# Nanobody variants against a bacterial DUF3781 domain-containing protein

Target, a DUF3781 domain-containing protein: MNADHELLKNLDRLHTTELGIKRIKRNLSLDTDNVVDWCKTEINSANAVIIRNGKNWYVNVDNCIITINAYSYTIITAHKEN

Starting nanobody, numbered sequentially along the chain: QVQLQESGGGLVQAGGSLRLSCAASGRTSSLKVMGWFRQAPGKEREFVTAISYSGYFTNYADSVKGRFTISRDNAKNTAYLQMNSLKPEDTAVYYCAGQGRRSPGSRLRETYWGQGTQVTVSS

Here is the predicted structure of the unmutated complex.
Amino acid sequence: MNADHELLKNLDRLHTTELGIKRIKRNLSLDTDNVVDWCKTEINSANAVIIRNGKNWYVNVDNCIITINAYSYTIITAHKEN
Amino acid sequence: QVQLQESGGGLVQAGGSLRLSCAASGRTSSLKVMGWFRQAPGKEREFVTAISYSGYFTNYADSVKGRFTISRDNAKNTAYLQMNSLKPEDTAVYYCAGQGRRSPGSRLRETYWGQGTQVTVSS
């Protein structure tokens, strides 16, 4: 349950693809110029719950789930949990 | 501040089922996540499953997907692990775990652990 230490130490490595940016903005209805920075802020929230499962971290915060590959630090997607 | 007490472990034949319970007491409103880990002799403790307070976020290790189901009853402050189609490889001490929110500015949060309950699956 201490996987959040590893992710939080390495937030500067986070990135995503052009398609990932479009998908995250659509899924969350975001109007930000920087989706990756938005994700970093949410992941760093005191209320964020970070779970490592297999190759991914799953971050639950503010009714959102952010999925991150733990090897490449690629933000795969983010969406509302419902 | 939070105490976790597991129950439901035991000996079962391969293919059988068990249901584990984890009752939380104390400042249980601080628990954002409850989950299960397991440790077989000579191995590191490994993640099995976790569930958020809302119940909408669930996660399962690949080795148990489709066979294990986590749930929680927030009125009883209890998490459950239904284990079906058990295999000898599932033999381990199963630990309930809980996590609250981080303190502002801290990267560490309290992780609460139960005492563990033995699950033995015979072939």
């Amino acid at each position: 349950m201490n996987a959040d230490h590893e992710l939080l130490k390495n937030l500067d490595r986070l990135h995503t693809t052009e398609l990932g940016i479009k998908r995250i903005k659509r899924n969350l209805s975001l109007d930000t110029d920087n989706v990756v920075d938005w994700c970093k802020t949410e992941i760093n929230s005191a209320n964020a719950v970070i779970i490592r499962n297999g190759k991914n971290w799953y971050v639950n915060v503010d009714n959102c789930i952010i999925t991150i590959n733990a090897y490449s630090y690629t933000i795969i997607t983010a969406h509302k949990e419902n | 501040q939070v105490q976790l007490q597991e129950s439901g472990g035991g000996l079962v034949q391969a293919g059988g089922s068990l249901r584990l319970s984890c009752a939380a007491s104390g400042r249980t409103s601080s628990l954002k996540v409850m989950g299960w880990f397991r440790q077989a002799p000579g191995k590191e403790r490994e993640f099995v499953t976790a569930i958020s307070y809302s119940g909408y976020f669930t996660n399962y290790a690949d080795s148990v997907k489709g066979r294990f189901t986590i749930s929680r009853d927030n009125a009883k402050n209890t998490a459950y692990l239904q284990m079906n189609s058990l295999k000898p490889e599932d033999t381990a001490v199963y630990y309930c775990a809980g996590q609250g929110r981080r303190s502002p500015g801290s990267r560490l949060r309290e992780t609460y652990w139960g005492q563990g309950t033995q699950v033995t699956v015979s072939s």

Every structure and binding outcome described here is a computational prediction, not a measurement.

## 1. Positions 50 and 56

Aspartate in place of Ala50 and asparagine in place of Tyr56, both in the nanobody's CDR2, are predicted to impair binding. Neither this variant nor the starting design adopts a reliable pose, so contacts offer no explanation. The starting design remains the incumbent, the best so far.

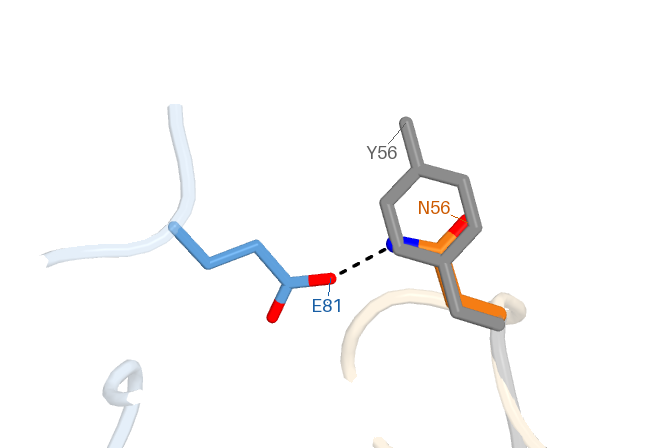
Asparagine in place of Tyr56 near target Glu81, with the old binder overlaid on the new pose, the old side chain gray, the new orange and target residues blue. Each close-up shows one of several predicted models, with close polar atoms joined by dashes; the text goes by what most predictions agree on, which may be fewer bonds.

## 2. Position 33

With alanine in place of Val33 in CDR1, computed binding goes up sharply. A well-defined pose emerges, with Ala33 resting against Val49 on a target strand. The smaller side chain may allow a closer approach than branched valine does. This variant becomes the incumbent.

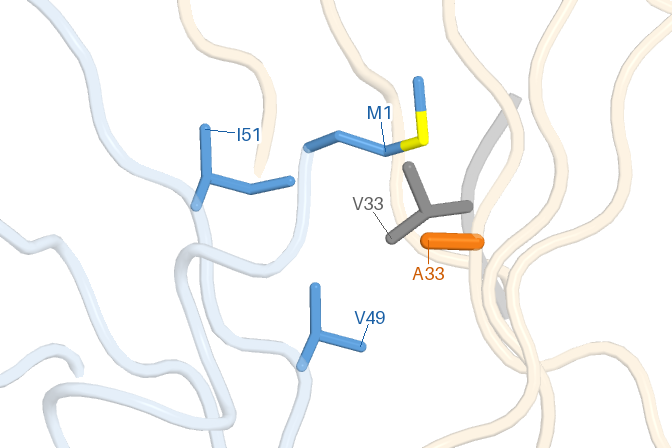
Alanine in place of Val33, with target Met1, Val49 and Ile51.

## 3. Position 109

Lysine in place of Arg109 in CDR3 is predicted to impair binding severely. The incumbent's arginine lies against the target's helical Asp4, forms a salt bridge with it and hydrogen-bonds to the backbone of target Ala48. Lysine keeps the charge, yet the pose becomes uncertain, suggesting that arginine's reach and broad guanidinium group matter.

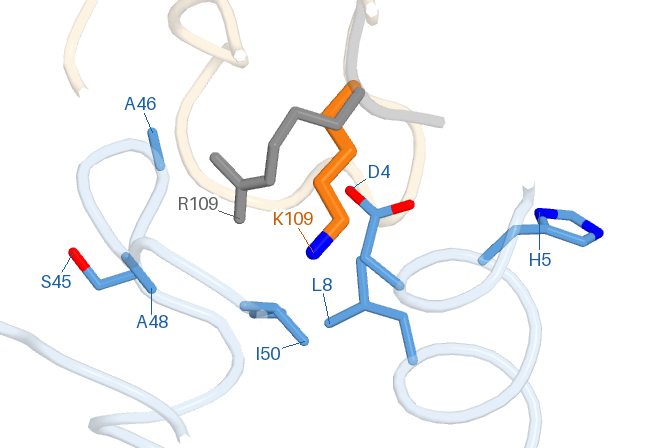
Lysine in place of Arg109, overlaid on the earlier pose near target Asp4 and Ala48.

## 4. Position 99

Computed binding goes down steeply with valine in place of Gln99 in CDR3. Glutamine hydrogen-bonds to the backbone of target Ile50, which valine's short, nonpolar side chain cannot do. The variant has no dependable pose, so this bond may help anchor the nanobody.

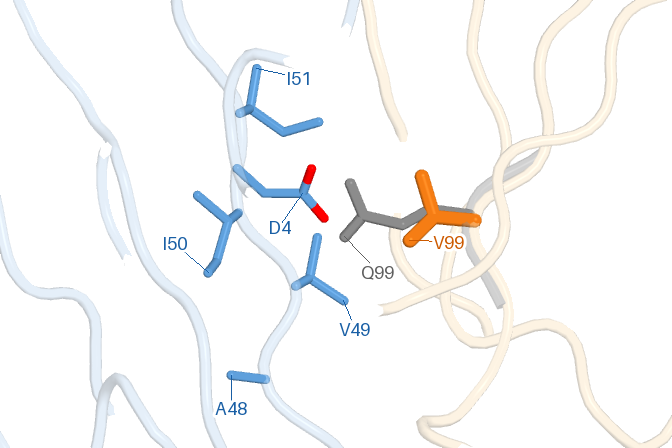
Valine in place of Gln99, overlaid on the earlier pose near target Val49, Ile50 and Ile51.

## 5. Position 109

Phenylalanine in place of Arg109 is predicted to impair binding greatly. The ring offers neither a charge for target Asp4 nor a hydrogen-bond donor for the Ala48 backbone, which probably explains why no clear pose remains. Arg109 stays.

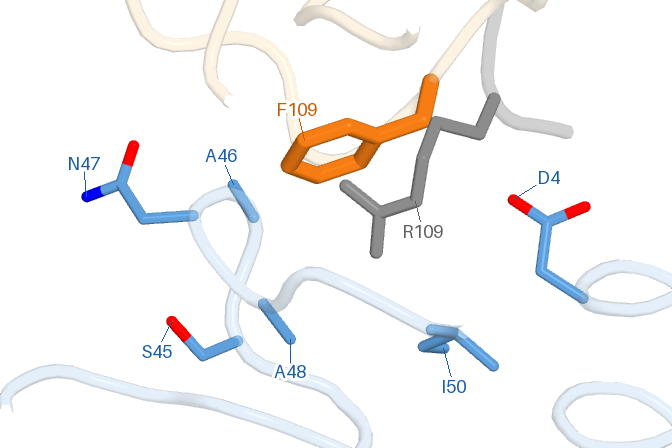
Phenylalanine in place of Arg109, overlaid on the earlier pose near target Asp4 and Ala48.

## 6. Positions 32 and 108

Arginine in place of Lys32 in CDR1 and glutamine in place of Leu108 in CDR3 are predicted to improve binding. Arg32 keeps lysine's hydrogen bond to target Asn47 but not its packing there. Leu108 rests on target His5, whereas Gln108 has no consistent partner. These contacts do not explain the gain, and neither replacement can be credited alone. Both enter the incumbent.

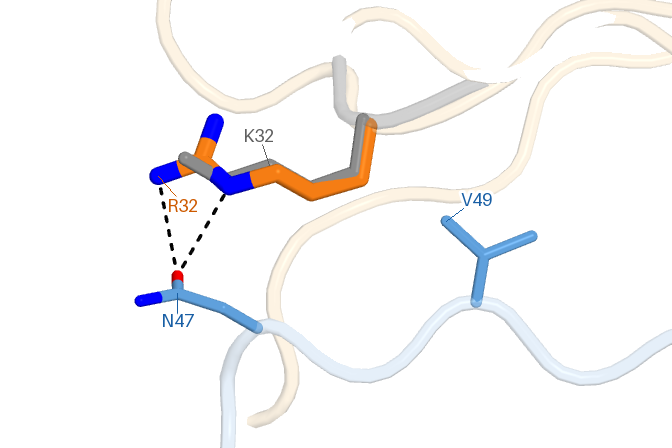
Arginine in place of Lys32, with target Asn47 and Val49.

## 7. Positions 32 and 99

With aspartate in place of Arg32 and leucine in place of Gln99, computed binding goes down sharply. The replacements remove the side chains that hydrogen-bond to target Asn47 and the Ile50 backbone, and the pose becomes unreliable. Either could be responsible, though the result agrees with the earlier loss of Gln99.

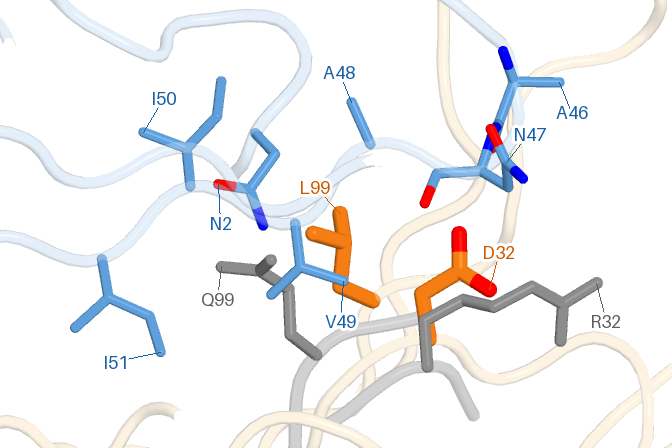
Aspartate in place of Arg32 and leucine in place of Gln99, with target Asn47 and Ile50.

## 8. Position 107

Tyrosine in place of Arg107 in CDR3 leaves computed binding essentially unchanged. Arginine touches target Leu8 and hydrogen-bonds to its backbone, while tyrosine lies against Leu8 and Lys9. Elsewhere, the nanobody's Ser52 and Ser54 lose their hydrogen bonds to target Asn60, and Tyr56 leaves target Asp62. The new packing may offset these losses, or they may matter little. The incumbent stands.

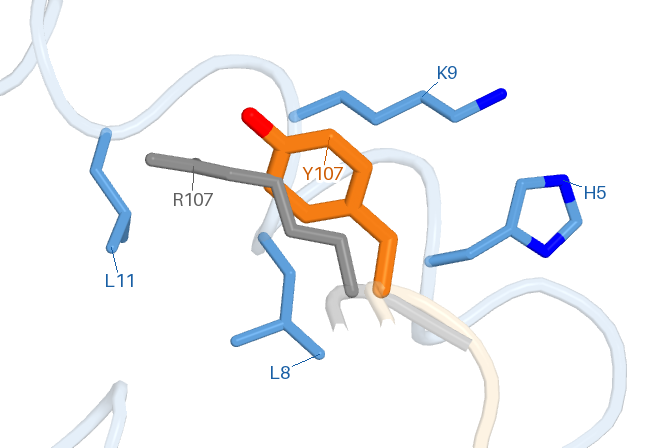
Tyrosine in place of Arg107, with target His5, Leu8 and Lys9.

## 9. Positions 54 and 59

Asparagine in place of Ser54 and arginine in place of Asn59, both in CDR2, are predicted to impair binding. Asn54 keeps the hydrogen bond to target Asn60 and adds another to the Asp62 backbone. Arg59 shifts its bonding and packing from target Asn53 to Tyr58. The nanobody also loses hydrogen bonds from its Tyr60 backbone to Asn53 and from Ser52 to Asn60. Releasing Asn53 is a plausible cause, but the replacements are not tested separately.

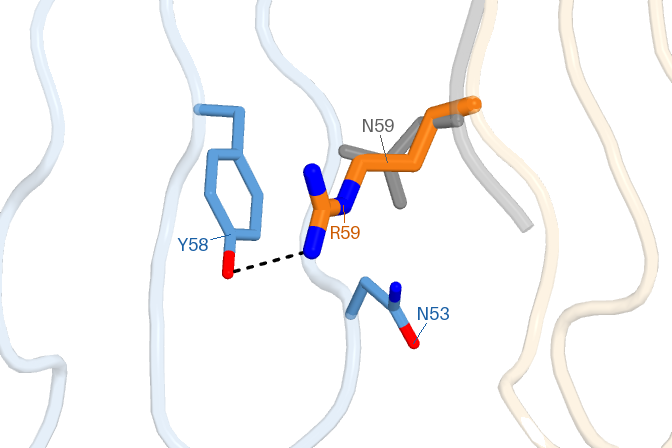
Arginine in place of Asn59, with target Asn53 and Tyr58.

## 10. Position 56

Computed binding goes up with glycine in place of Tyr56. Tyrosine lies against target Asp62, Asn63, Glu81 and Asn82, while glycine only grazes Glu81. The hydrogen bonds from the nanobody's Ser52 and Ser54 to target Asn60 also disappear. Lost contacts do not explain the gain, although the ring may suit this acidic, polar patch poorly, or glycine may relax CDR2. Gly56 joins the incumbent.

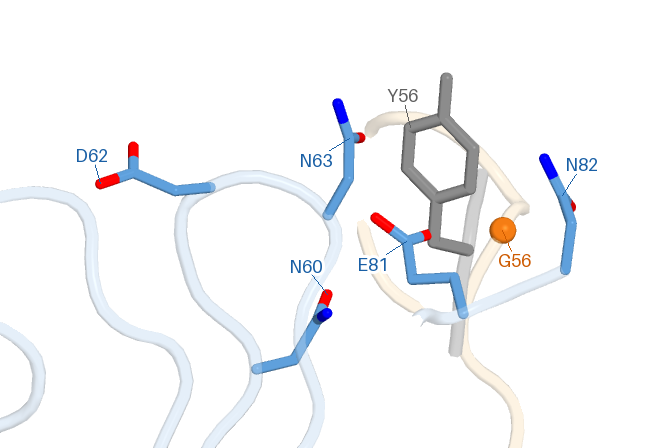
Glycine in place of Tyr56, with target Asp62, Asn63, Glu81 and Asn82.

## 11. Position 107

In the new incumbent, tyrosine in place of Arg107 makes little difference to computed binding. Arginine now only brushes target His5 and Leu8, whereas tyrosine sits against Leu8 and Lys9. Extra contact here seems to add little, and Arg107 is retained.

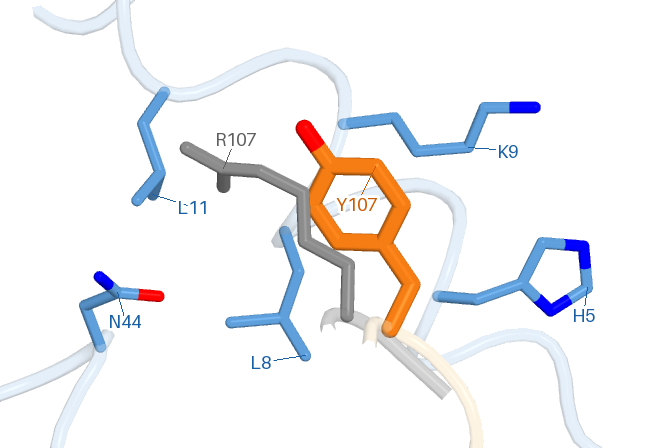
Tyrosine in place of Arg107, with target His5, Leu8 and Lys9.

## 12. Position 109

Tryptophan in place of Arg109 is predicted to impair binding severely. The salt bridge to target Asp4 and hydrogen bonds to the Ala46 and Ala48 backbones give way to packing against His5, Leu8 and Ile50 and a main-chain hydrogen bond with Ala3. The pose shifts: the nanobody's Phe37 and Gln99 leave target Met1, and Phe57 leaves target Tyr58. New contacts with target Ile51 and Asn44 apparently cannot compensate.

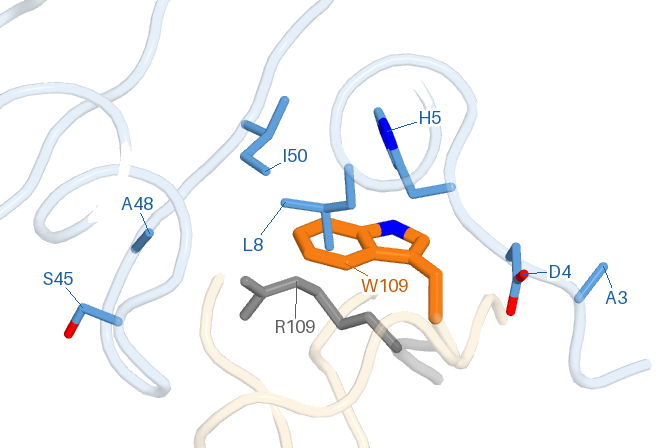
Tryptophan in place of Arg109, with target Ala3, Asp4, His5, Leu8 and Ile50.

## 13. Positions 107 and 109

Together, tyrosine in place of Arg107 and leucine in place of Arg109 send computed binding far down. Position 107 moves from the edge of the target helix to Ala46. Leu109 contacts target Asp4, Leu8 and Ile50 and its backbone bonds to His5, but arginine's salt bridge and side-chain hydrogen bonds are gone. Contacts with target Met1 and Asn47 are also lost. Because Tyr107 alone is neutral, losing Arg109 is the likelier cause.

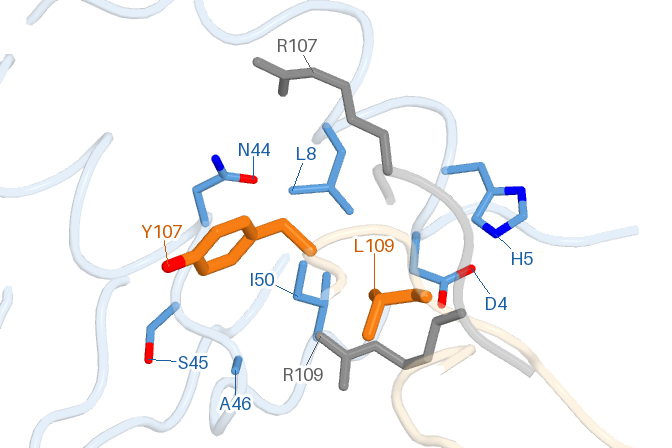
Tyrosine in place of Arg107 and leucine in place of Arg109, with target Asp4, Leu8, Ala46 and Ile50.

## 14. Positions 52 and 99

Valine in place of Ser52 in CDR2 and phenylalanine in place of Gln99 are predicted to impair binding. Valine sits against target Val49 and Asn60, where serine only skims Asn60. Phe99 makes no lasting contact, giving up target Met1 and the Ile50 backbone bond. The nanobody's Phe37, Phe57 and Arg102 also lose contacts with target Met1, Ile51 and Asn44, respectively. The decline fits a need for Gln99, though valine's share is unknown.

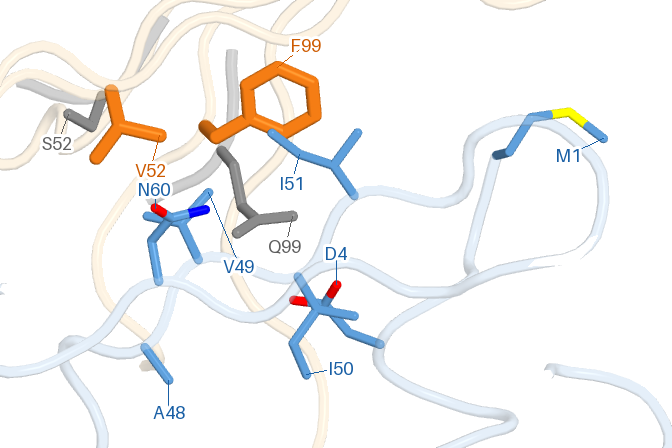
Valine in place of Ser52 and phenylalanine in place of Gln99, with target Met1, Val49, Ile50 and Asn60.

## 15. Position 109

With leucine alone in place of Arg109, computed binding goes down. Leucine nestles against target His5, Leu8 and Ile50 but cannot reproduce arginine's bonds to Asp4, Ala46 and Ala48. The nanobody's Arg101 trades target Asn47 for the Ser45 backbone, and Arg102 loses its hydrogen bonds to Asn44. The decline is milder than with Tyr107 present, so those replacements may interact.

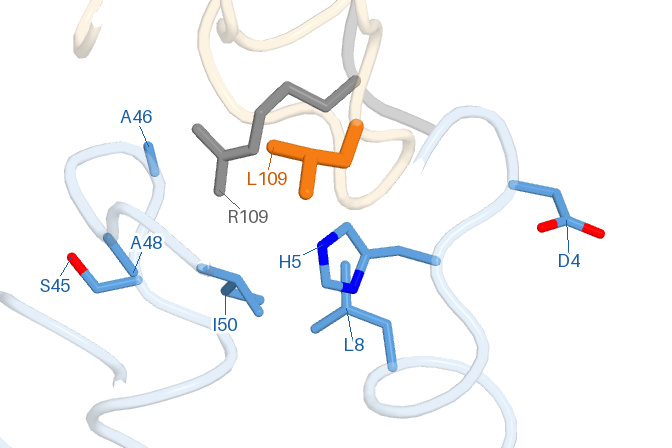
Leucine in place of Arg109, with target Asp4, His5, Leu8 and Ile50.

## 16. Positions 57 and 107

Computed binding holds about level with tryptophan in place of Phe57 in CDR2 and valine in place of Arg107. Either ring covers target Ile51, Tyr58, Asn60 and Ile65, while Val107 settles against His5 and Lys9. The nanobody's Ser52 regains its hydrogen bond to Asn60, and Arg109 loses its bond to the Ala46 backbone. Both positions appear tolerant, though opposing effects could cancel. The incumbent is kept.

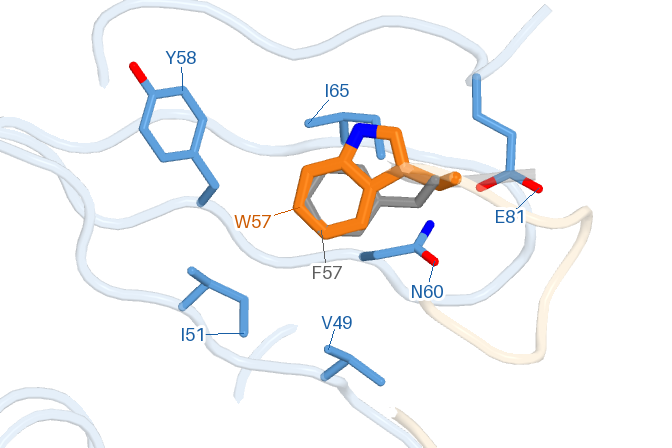
Tryptophan in place of Phe57, with target Ile51, Tyr58, Asn60 and Ile65.

## The best design and what the target favors

The best design is variant 10, which carries Arg32, Ala33, Gly56 and Gln108. It has a confident modelled interface and is predicted to bind far better than the starting nanobody.

Final sequence: QVQLQESGGGLVQAGGSLRLSCAASGRTSSLRAMGWFRQAPGKEREFVTAISYSGGFTNYADSVKGRFTISRDNAKNTAYLQMNSLKPEDTAVYYCAGQGRRSPGSRQRETYWGQGTQVTVSS

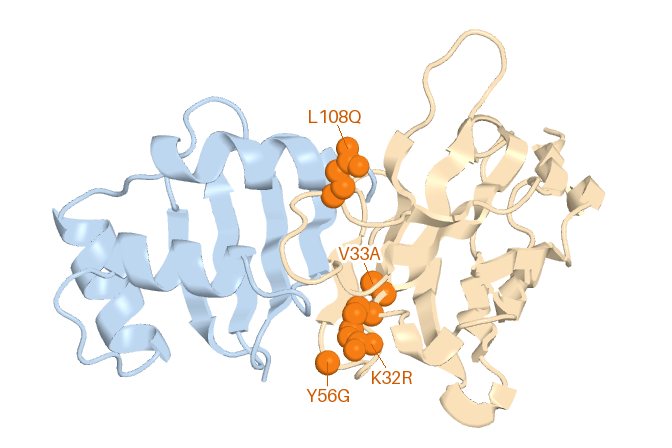
The final complex, with the target pale blue, the binder pale orange and side chains that differ from the start as orange spheres.

The predictions favor polar anchors in CDR3. The nanobody's Arg109 bridges target Asp4 and the Ala46 and Ala48 backbones, and Gln99 bonds to the Ile50 backbone. Arg101, Arg102 and CDR1's Arg32 hydrogen-bond along the target's Asn44 to Asn47 stretch.

Against the target's strands, the models favor small Ala33 at Val49, an aromatic ring at position 57 over Ile51, Tyr58 and Ile65, and probably Asn59 at Asn53. The nanobody's Phe47 and Ala50 also cover Ile51, while Phe37, Thr111 and Trp113 meet the target's N-terminus, though none of these is tested alone. Glycine is preferred to tyrosine at position 56, and position 107 accepts varied side chains.

The predictions argue against lysine or hydrophobic residues at 109, nonpolar residues at 99 and valine at 33. They also discourage trading the polar anchors for extra hydrophobic packing.